# Substitutions in a nanobody against pyrimidine/purine nucleoside phosphorylase

The target is pyrimidine/purine nucleoside phosphorylase from unclassified Nitrosomonadales.

Target sequence: MSDRFDNVSVGKKANVFFDGKCVSHSVFFPDGTRKTVGVIMPGSQLTFNVGAPELMEITGGTCEVKIAGEPVFKIYAAGTSFKVAENSSFEIHAKDEVNYVCSFG

Starting nanobody, numbered sequentially: EVQLVESGGGLVEAGGSLRLSCVASGLTFSRYNMAWFRQVPGQEREFVSHINSRGTSTYYADSVKGRFTISRDNAKNAMYLQMNELKPDDTAVYYCAAYLGHDYRGYNESLYSFWGQGTQVTVSS

Modelled complex:
């Protein structure tokens, strides 16, 4: 298990969301798929709306996440992940910076 | 194989209108956020407009706001750009583009996995 991706292309321009509270880069794999690698800044409380299903893997820090339709926030630390259904949303609270990898589809 | 095919470009006098279409195949269109970009030769590609996968949220570059309208018809696997009050500065090759993801505004071209071939729009004075 590597803490880095090998043999990928990286979009040089960052994806900047929520006035800089979330920043990511697109990473393109040889099979043509795309993931994002990003950080959510300390003190952030963000709501993401999704089209396609997503897998959010937390790679650093700890956050609280409430997925639409679920009754409560759950804690996700580094090494854990959560899935978000098509056309749904999630709210994520980061007290300290949170690092993640997001996969789509 | 994914294909995005633009059409509807052409020559129009300033003040005129055009409607661009982008028809997609080889993907589950209703899952994709879509956008229009444009490019003048020798310049960087410029964001024009974005529409989310459900068609419930749209964004426009300041230079086209109020004149251009983006829409989509998921039953037809198609996205459209209605361009009104065209100006010579709107002359460019227009590209449709698609990506999967949680989306905020869609203006960063690195988000996009698929691009069309482009359609030329020329606005004469």
């Amino acid at each position: 298990m590597s803490d880095r991706f090998d043999n990928v292309s990286v979009g040089k321009k960052a994806n900047v969301f929520f006035d800089g509270k979330c920043v990511s880069h697109s990473v393109f794999f040889p099979d043509g798929t795309r993931k994002t690698v990003g950080v959510i800044m300390p003190g952030s409380q963000l709501t993401f709306n999704v089209g396609a299903p997503e897998l959010m893997e937390i790679t650093g820090g700890t956050c609280e996440v409430k997925i639409a339709g679920e009754p409560v926030f759950k804690i996700y630390a580094a090494g854990t992940s959560f899935k978000v259904a098509e056309n749904s949303s999630f709210e994520i609270h980061a007290k300290d910076e949170v690092n993640y990898v997001c996969s789509f589809g | 194989e994914v294909q995005l095919v633009e059409s509807g470009g052409g020559l129009v006098e300033a003040g005129g209108s055009l409607r661009l279409s982008c028809v997609a195949s080889g993907l589950t269109f209703s899952r994709y956020n879509m956008a229009w970009f444009r490019q003048v030769p020798g310049q960087e590609r410029e964001f024009v407009s974005h529409i989310n996968s459900r068609g419930t949220s749209t964004y426009y570059a300041d230079s086209v706001k109020g004149r251009f309208t983006i829409s989509r018809d998921n039953a037809k696997n198609a996205m459209y750009l209605q361009m009104n009050e065209l100006k010579p500065d709107d002359t460019a090759v227009y590209y449709c583009a698609a990506y999967l993801g949680h989306d905020y505004r869609g203006y960063n071209e690195s988000l996009y996995s698929f691009w069309g071939q482009g359609t030329q729009v020329t606005v004469s004075s």

All structures and changes in binding described here are computed, and none has been checked by experiment.

## Round 1: His102Arg/Arg105Thr/Tyr107Asp

In the binder's CDR3, His102 lies against target Phe48, Val50, Glu54 and Cys102 and hydrogen-bonds to Glu54. Arg105 has no lasting contact, and Tyr107 grazes target Val16. The substitutions are predicted to be tolerated, with no real gain, so the starting design remains the running best. Arg102 keeps Phe48 and forms a salt bridge with Glu54, perhaps offsetting packing lost here and at binder Arg31 and Leu111.

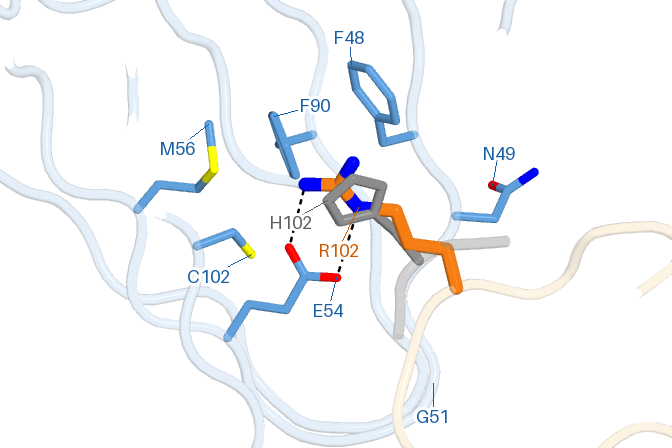
His102Arg near target Phe48 and Glu54, with the old side chain gray, the new one orange and target residues blue. Each close-up shows one of several predicted models, with close polar atoms joined by dashes; the text goes by what most predictions agree on, which may be fewer bonds.

## Round 2: Tyr99His/Leu100Ile/Gly101Asn

CDR3 Leu100 rests on target Ala52 and Phe104, and its backbone hydrogen-bonds to target Arg34. Tyr99 skims Arg34, while Gly101 sits lightly against target Arg34, Gly51, Glu54 and Phe104. The variant is predicted to bind far worse. No reliable binding mode emerges; crowding at position 101 is one possible cause.

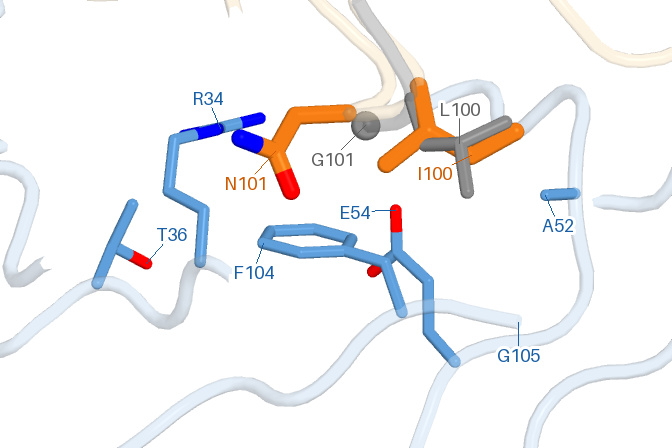
Leu100Ile/Gly101Asn laid onto the earlier pose, near target Arg34, Glu54 and Phe104.

## Round 3: Arg54Tyr/Leu100Trp/Leu111Gln

Arg54 in CDR2 leans on target Asn87. In CDR3, Leu100 covers target Ala52 and Phe104, and Leu111 meets target Asn15 and bonds to Arg34 through its backbone. Together the substitutions are predicted to be severely damaging. The complex cannot be modelled with confidence, and no single change can be blamed.

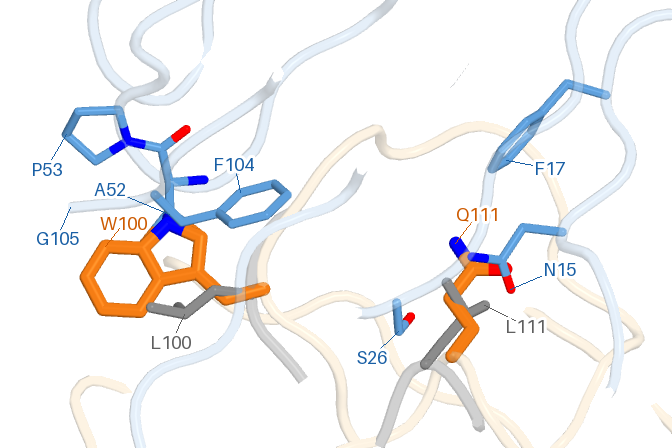
Leu100Trp/Leu111Gln with target Asn15, Ala52 and Phe104.

## Round 4: Gly101Lys

Gly101 makes only glancing contact with target Arg34, Gly51, Glu54 and Phe104. The lysine variant is expected to be a much weaker binder. Its placement is uncertain, which suggests that a side chain does not fit here or that the loop needs glycine's backbone freedom.

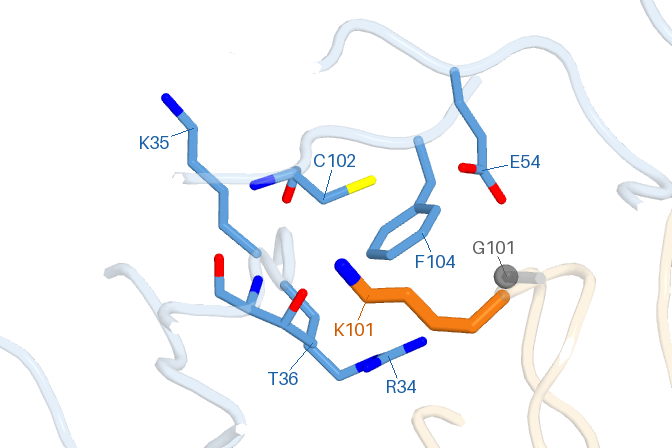
Gly101Lys laid onto the earlier pose, among target Arg34, Glu54 and Phe104.

## Round 5: Leu100Trp/Tyr107Val/Leu111Thr

Both leucines bond through their backbones to target Arg34, and Tyr107 brushes target Val16. This combination is predicted to be very harmful. It yields no dependable complex. As in round 3, both leucines are replaced, so an oversized Trp100 and the loss of Leu111 are equally plausible causes.

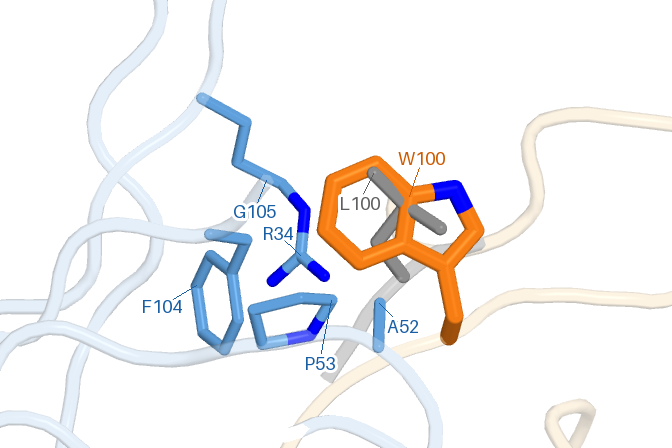
Leu100Trp beside target Arg34, Ala52 and Phe104.

## Round 6: Tyr104Val

The binder's Tyr104, in CDR3, lies against target Phe17. Valine is predicted to be harmless but no improvement, and the running best stands. Val104 still reaches Phe17, so a smaller hydrophobic group apparently suffices.

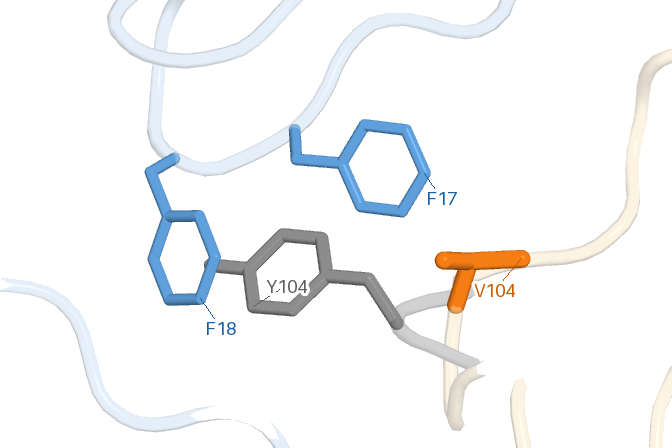
Tyr104Val next to target Phe17 and Phe18.

## Round 7: Ser53Asn

Ser53 in CDR2 only just reaches target Gly51 and Asn87. The variant is predicted to bind better and becomes the running best. Asn53 hydrogen-bonds to Asn87, probably because its longer amide side chain spans a gap that serine cannot. Binder His102 also gains contact with target Phe17.

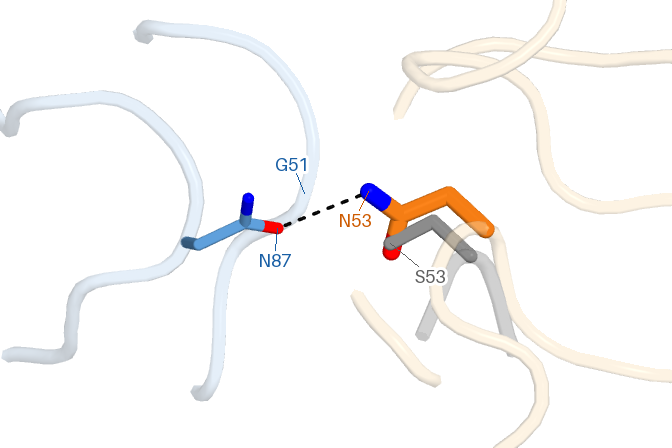
Ser53Asn with target Gly51 and Asn87.

## Round 8: His102Arg/Tyr104Ile/Tyr112Lys

His102 now touches target Phe17 and Phe48 and bonds to Glu54. Tyr104 contacts target Val16 and Phe17, bonding to the Val16 backbone, and Tyr112 in CDR3 skims target Phe28. The result is far inferior by the score, with no trustworthy docking. Earlier tolerance of Arg102 and Val104 casts suspicion on Lys112, though it is not tested alone.

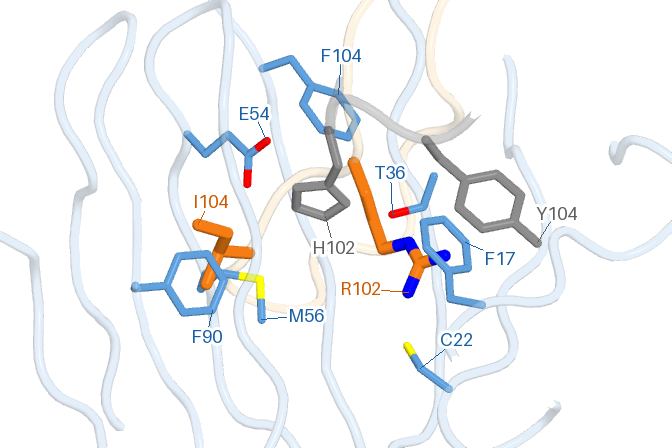
His102Arg/Tyr104Ile laid onto the earlier pose, near target Phe17 and Glu54.

## Round 9: His102Met

His102 combines packing against target Phe17 and Phe48 with a hydrogen bond to Glu54. With methionine, the nanobody is predicted to bind worse. Met102 keeps both rings and adds target Phe18, but loses the bond. The nearby carboxylate seems to prefer a polar partner, which histidine and arginine both offer.

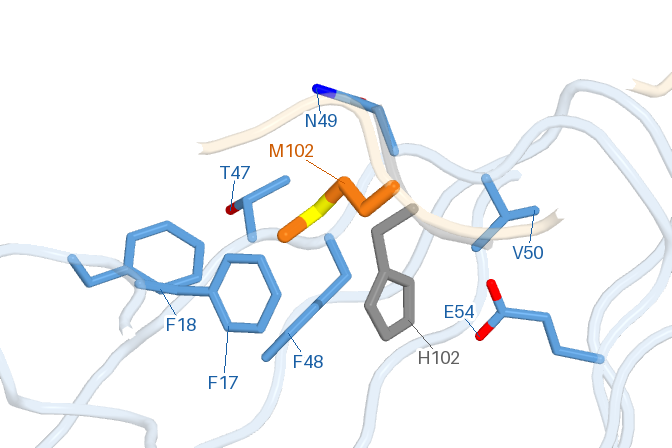
His102Met among target Phe17, Phe18, Phe48 and Glu54.

## Round 10: Arg31Asn/Arg54Thr/His102Tyr

Arg31 in CDR1 lies along target Ala52, Pro53 and Glu86, forming a salt bridge with the last. Arg54 meets target Asn87, and His102 contacts target Phe17, Phe48 and Glu54. A much weaker binder is expected. No convincing complex forms, possibly because contacts in all three loops are disturbed at once.

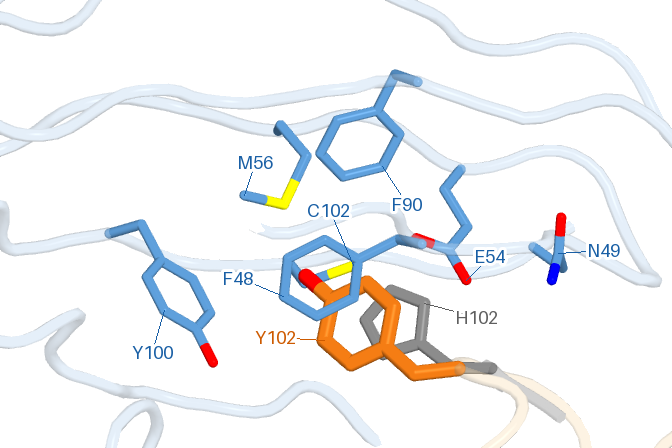
His102Tyr near target Phe48 and Glu54.

## Round 11: Leu100Pro/Tyr104Phe/Tyr107Val

Leu100 engages target Arg34 and Phe104, while binder Tyr104 contacts target Val16 and Phe17, and Tyr107 grazes Val16. The set is predicted to be highly damaging. Pro100, which has no backbone NH, keeps its packing but loses the Arg34 bond. The new Phe104 contacts target Phe17, Phe18 and Phe48 but drops the Val16 bond, and His102 leaves Phe17. These losses may outweigh a new bond from binder Ser113 to Arg34.

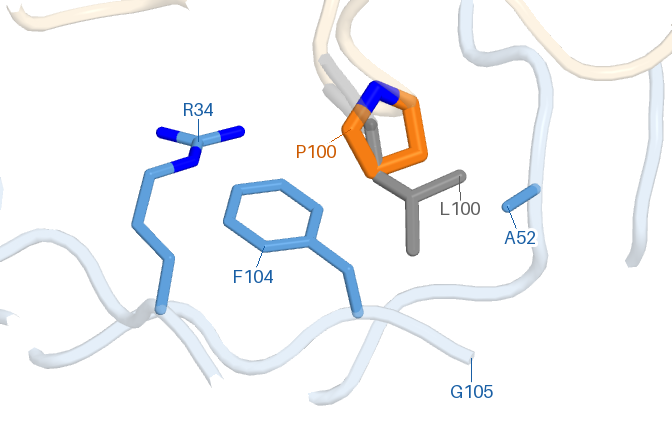
Leu100Pro with target Arg34, Ala52 and Phe104.

## Round 12: Tyr107Glu/Ser110Asn/Ser113Asn

In CDR3, Tyr107 brushes target Val16, Ser110 bonds through its backbone to target Ser26, and Ser113 skims target Phe28 and Arg34. These substitutions are predicted to be advantageous, and all join Asn53 in the running best. Asn110 keeps the Ser26 bond and contacts target Gly11. Asn113 rests on Phe28 and bonds to the target Gly32 backbone, while Glu107 makes no lasting contact. Binder Tyr104 now bonds to the target Phe18 backbone. The longer amides plausibly help, but the credit cannot be divided.

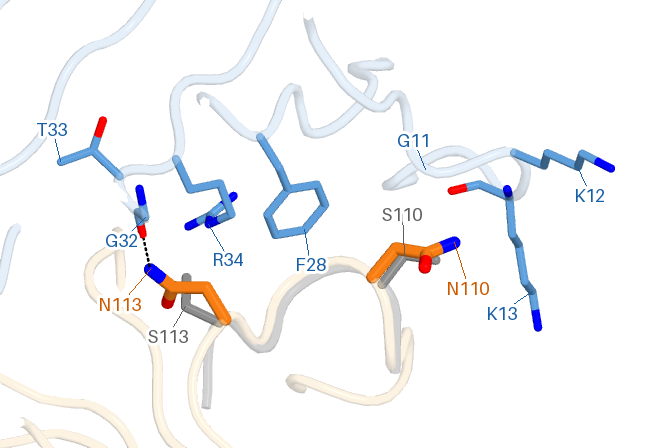
Ser110Asn/Ser113Asn near target Gly11, Phe28 and Gly32.

## Round 13: Leu100Ser/His102Arg/Tyr104Ala

Leu100 covers target Ala52 and Phe104, His102 touches target Phe17 and Phe48, and Tyr104 engages target Phe17 and Phe18. The variant is inferior by the score. Ser100 keeps only the backbone bond to target Arg34, and Ala104 hardly reaches Phe17. The lost packing probably outweighs Arg102's salt bridge with target Glu54 and new contacts with target Arg34 and Gly51.

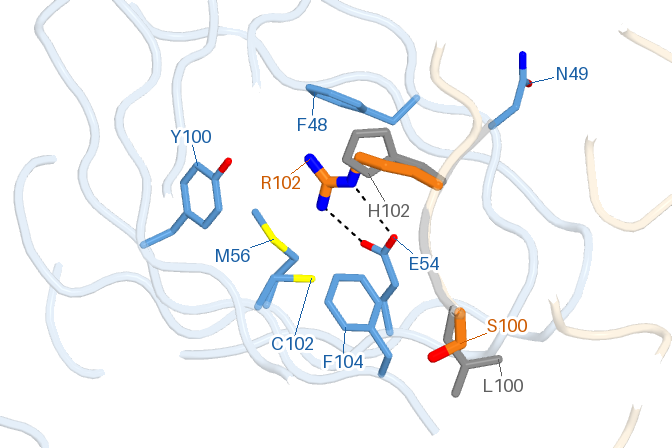
His102Arg/Leu100Ser near target Phe48, Glu54 and Phe104.

## Round 14: Leu100Ile/Asp103Glu/Asn108Lys

Leu100 contacts target Arg34, Ala52 and Phe104. Further along CDR3, Asp103 pairs backbone to backbone with target Asn49, and Asn108 hydrogen-bonds to target Asn15 and the backbones of Lys13 and Ala14. The variant is predicted to bind much worse and finds no clear placement. Lysine is unlikely to reproduce Asn108's network, although the other changes may contribute.

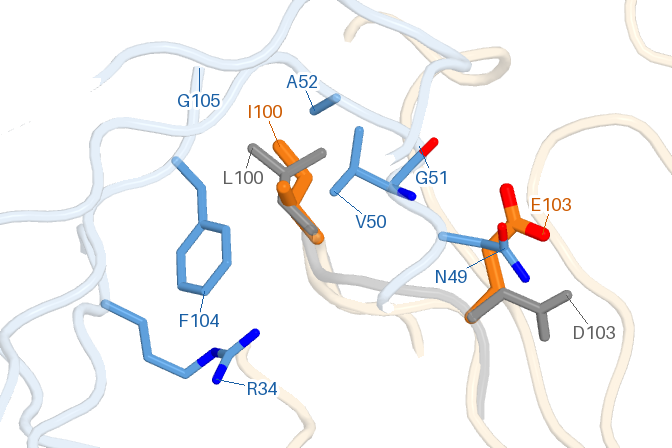
Leu100Ile/Asp103Glu with target Asn49, Ala52 and Phe104.

## Round 15: Asn53Phe/Arg54Gly/Tyr112Phe

Asn53 bonds to target Asn87, Arg54 leans on it, and Tyr112 grazes target Phe28. The changes are predicted to be strongly harmful. Phe53 lies on target Asn49, Val50 and Gly51, Gly54 makes no lasting contact, and Phe112 behaves like tyrosine. Binder Arg31 loses packing with target Pro53 and Glu86, and Asn113 shifts from Phe28 to target Arg34. Releasing Asn87 may unsettle the wider interface.

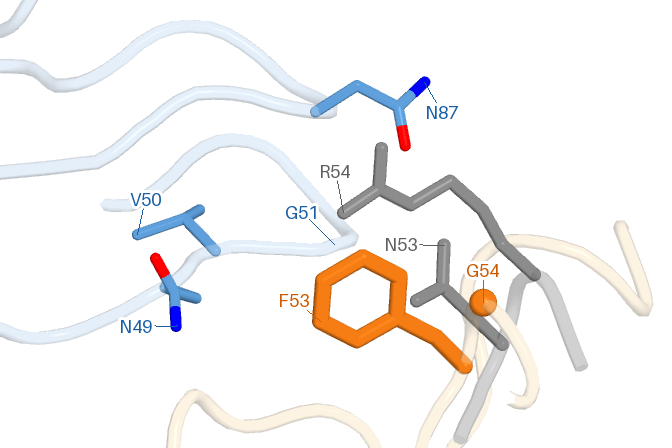
Asn53Phe/Arg54Gly beside target Asn49, Val50, Gly51 and Asn87.

## Round 16: Arg54Thr/Tyr104Gly/Asn110Arg

Arg54 meets target Asn87, Tyr104 engages target Phe17 and Phe18, and Asn110 contacts target Gly11 and Ser26. This design is expected to be a far weaker binder. Thr54 and Gly104 largely let go, and Arg110 trades its partners for target Phe28. Binder Asn108 loses its bonds to target Ala14 and Asn15, and Arg31 its packing with target Glu86, suggesting that the loops have shifted.

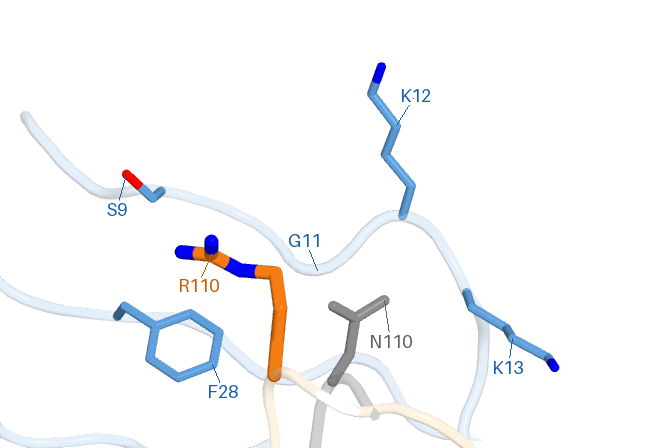
Asn110Arg near target Gly11, Lys13 and Phe28.

## Round 17: Gly101Trp

Gly101 still sits lightly against target Arg34, Gly51, Glu54 and Phe104. Tryptophan is predicted to be very damaging. As with lysine, no credible complex results, so the likely problem is space or backbone shape more than charge.

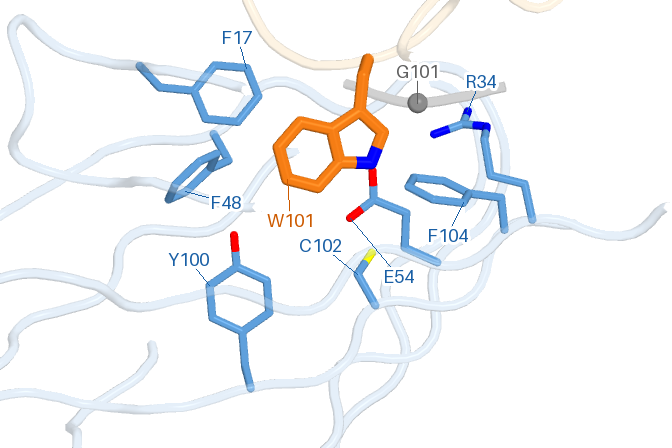
Gly101Trp among target Arg34, Phe48, Glu54 and Phe104.

## Round 18: Arg31Tyr/Asn110Gly/Phe114Tyr

Arg31 forms its salt bridge with target Glu86, Asn110 contacts target Gly11 and Ser26, and Phe114 in CDR3 skims target Gly32. By the score, the variant is greatly inferior. Tyr31 preserves the packing but offers Glu86 only a neutral hydrogen bond. Gly110 keeps Ser26 and loses Gly11, while Tyr114 changes little. Lost charge pairing and a floppier loop may both matter.

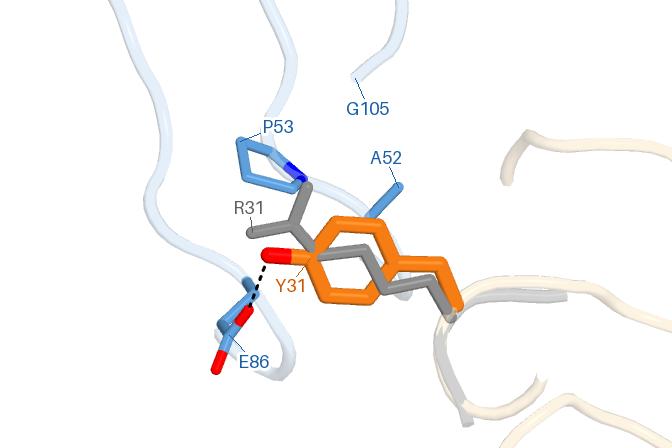
Arg31Tyr with target Ala52, Pro53 and Glu86.

## Round 19: Asp103Tyr/Tyr104Arg/Leu111Val

Asp103 pairs with target Asn49, Tyr104 engages target Phe17 and Phe18, and Leu111 contacts target Asn15 and Arg34. The nanobody is predicted to bind far worse. It cannot be placed reliably, so contacts do not reveal which substitution is responsible.

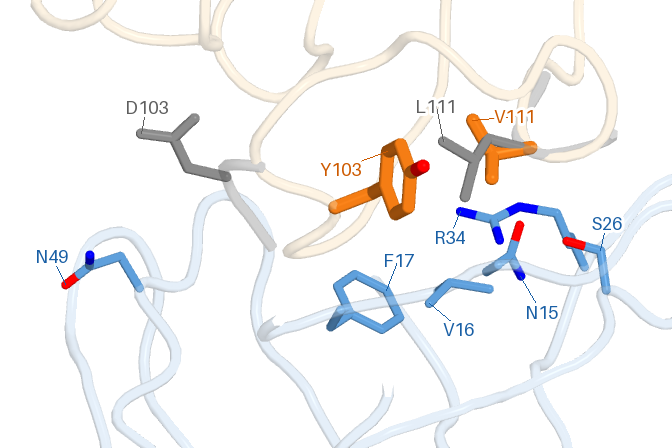
Leu111Val/Asp103Tyr near target Asn15, Arg34 and Asn49.

## The overall best design

The round 12 design, carrying Ser53Asn/Tyr107Glu/Ser110Asn/Ser113Asn, is predicted to bind far better than the start, with moderate confidence in the modelled interface.

Final sequence: EVQLVESGGGLVEAGGSLRLSCVASGLTFSRYNMAWFRQVPGQEREFVSHINNRGTSTYYADSVKGRFTISRDNAKNAMYLQMNELKPDDTAVYYCAAYLGHDYRGENENLYNFWGQGTQVTVSS

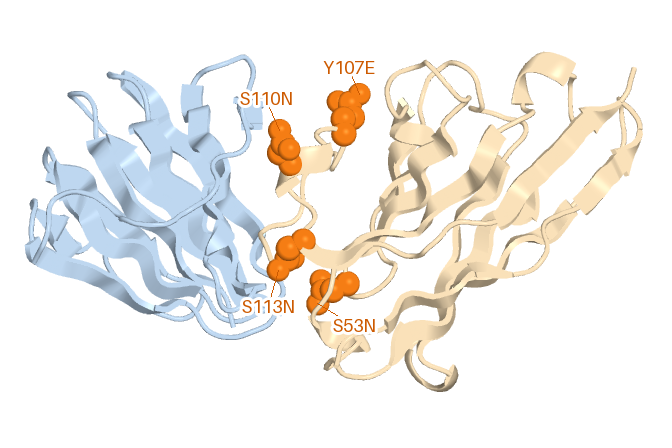
The whole final complex, with the target pale blue, the binder pale orange and side chains that differ from the start as orange spheres.

## What this target wants from a binder

The predictions favor a CDR3 that combines hydrophobic packing with backbone hydrogen bonds. Leu100 covers target Ala52 and Phe104, Leu111 meets target Asn15, and both bond to target Arg34, while Asp103 pairs with target Asn49. Position 101 appears to need glycine. Position 102 suits histidine, or possibly arginine, a polar group able to lie on target Phe48 near Glu54, although the final model shows no Glu54 bond. Position 104 suits tyrosine, or a hydrophobic group such as valine, against target Phe17.

Around this core, the predictions favor asparagines: at 53 for target Asn87, at 108 for target Lys13 to Asn15, at 110 for target Gly11 and Ser26, and at 113 for target Phe28 and Gly32. Of these, only Asn53 is tested alone. Arg31 complements target Glu86 and Arg54 rests on Asn87, whereas position 107 contributes little contact.

The clearest changes to avoid are a large side chain at 101 and methionine at 102. Every variant replacing Arg31, Arg54, Leu100, Asp103, Asn108 or Leu111 is also predicted to bind worse, though always in combination with other substitutions.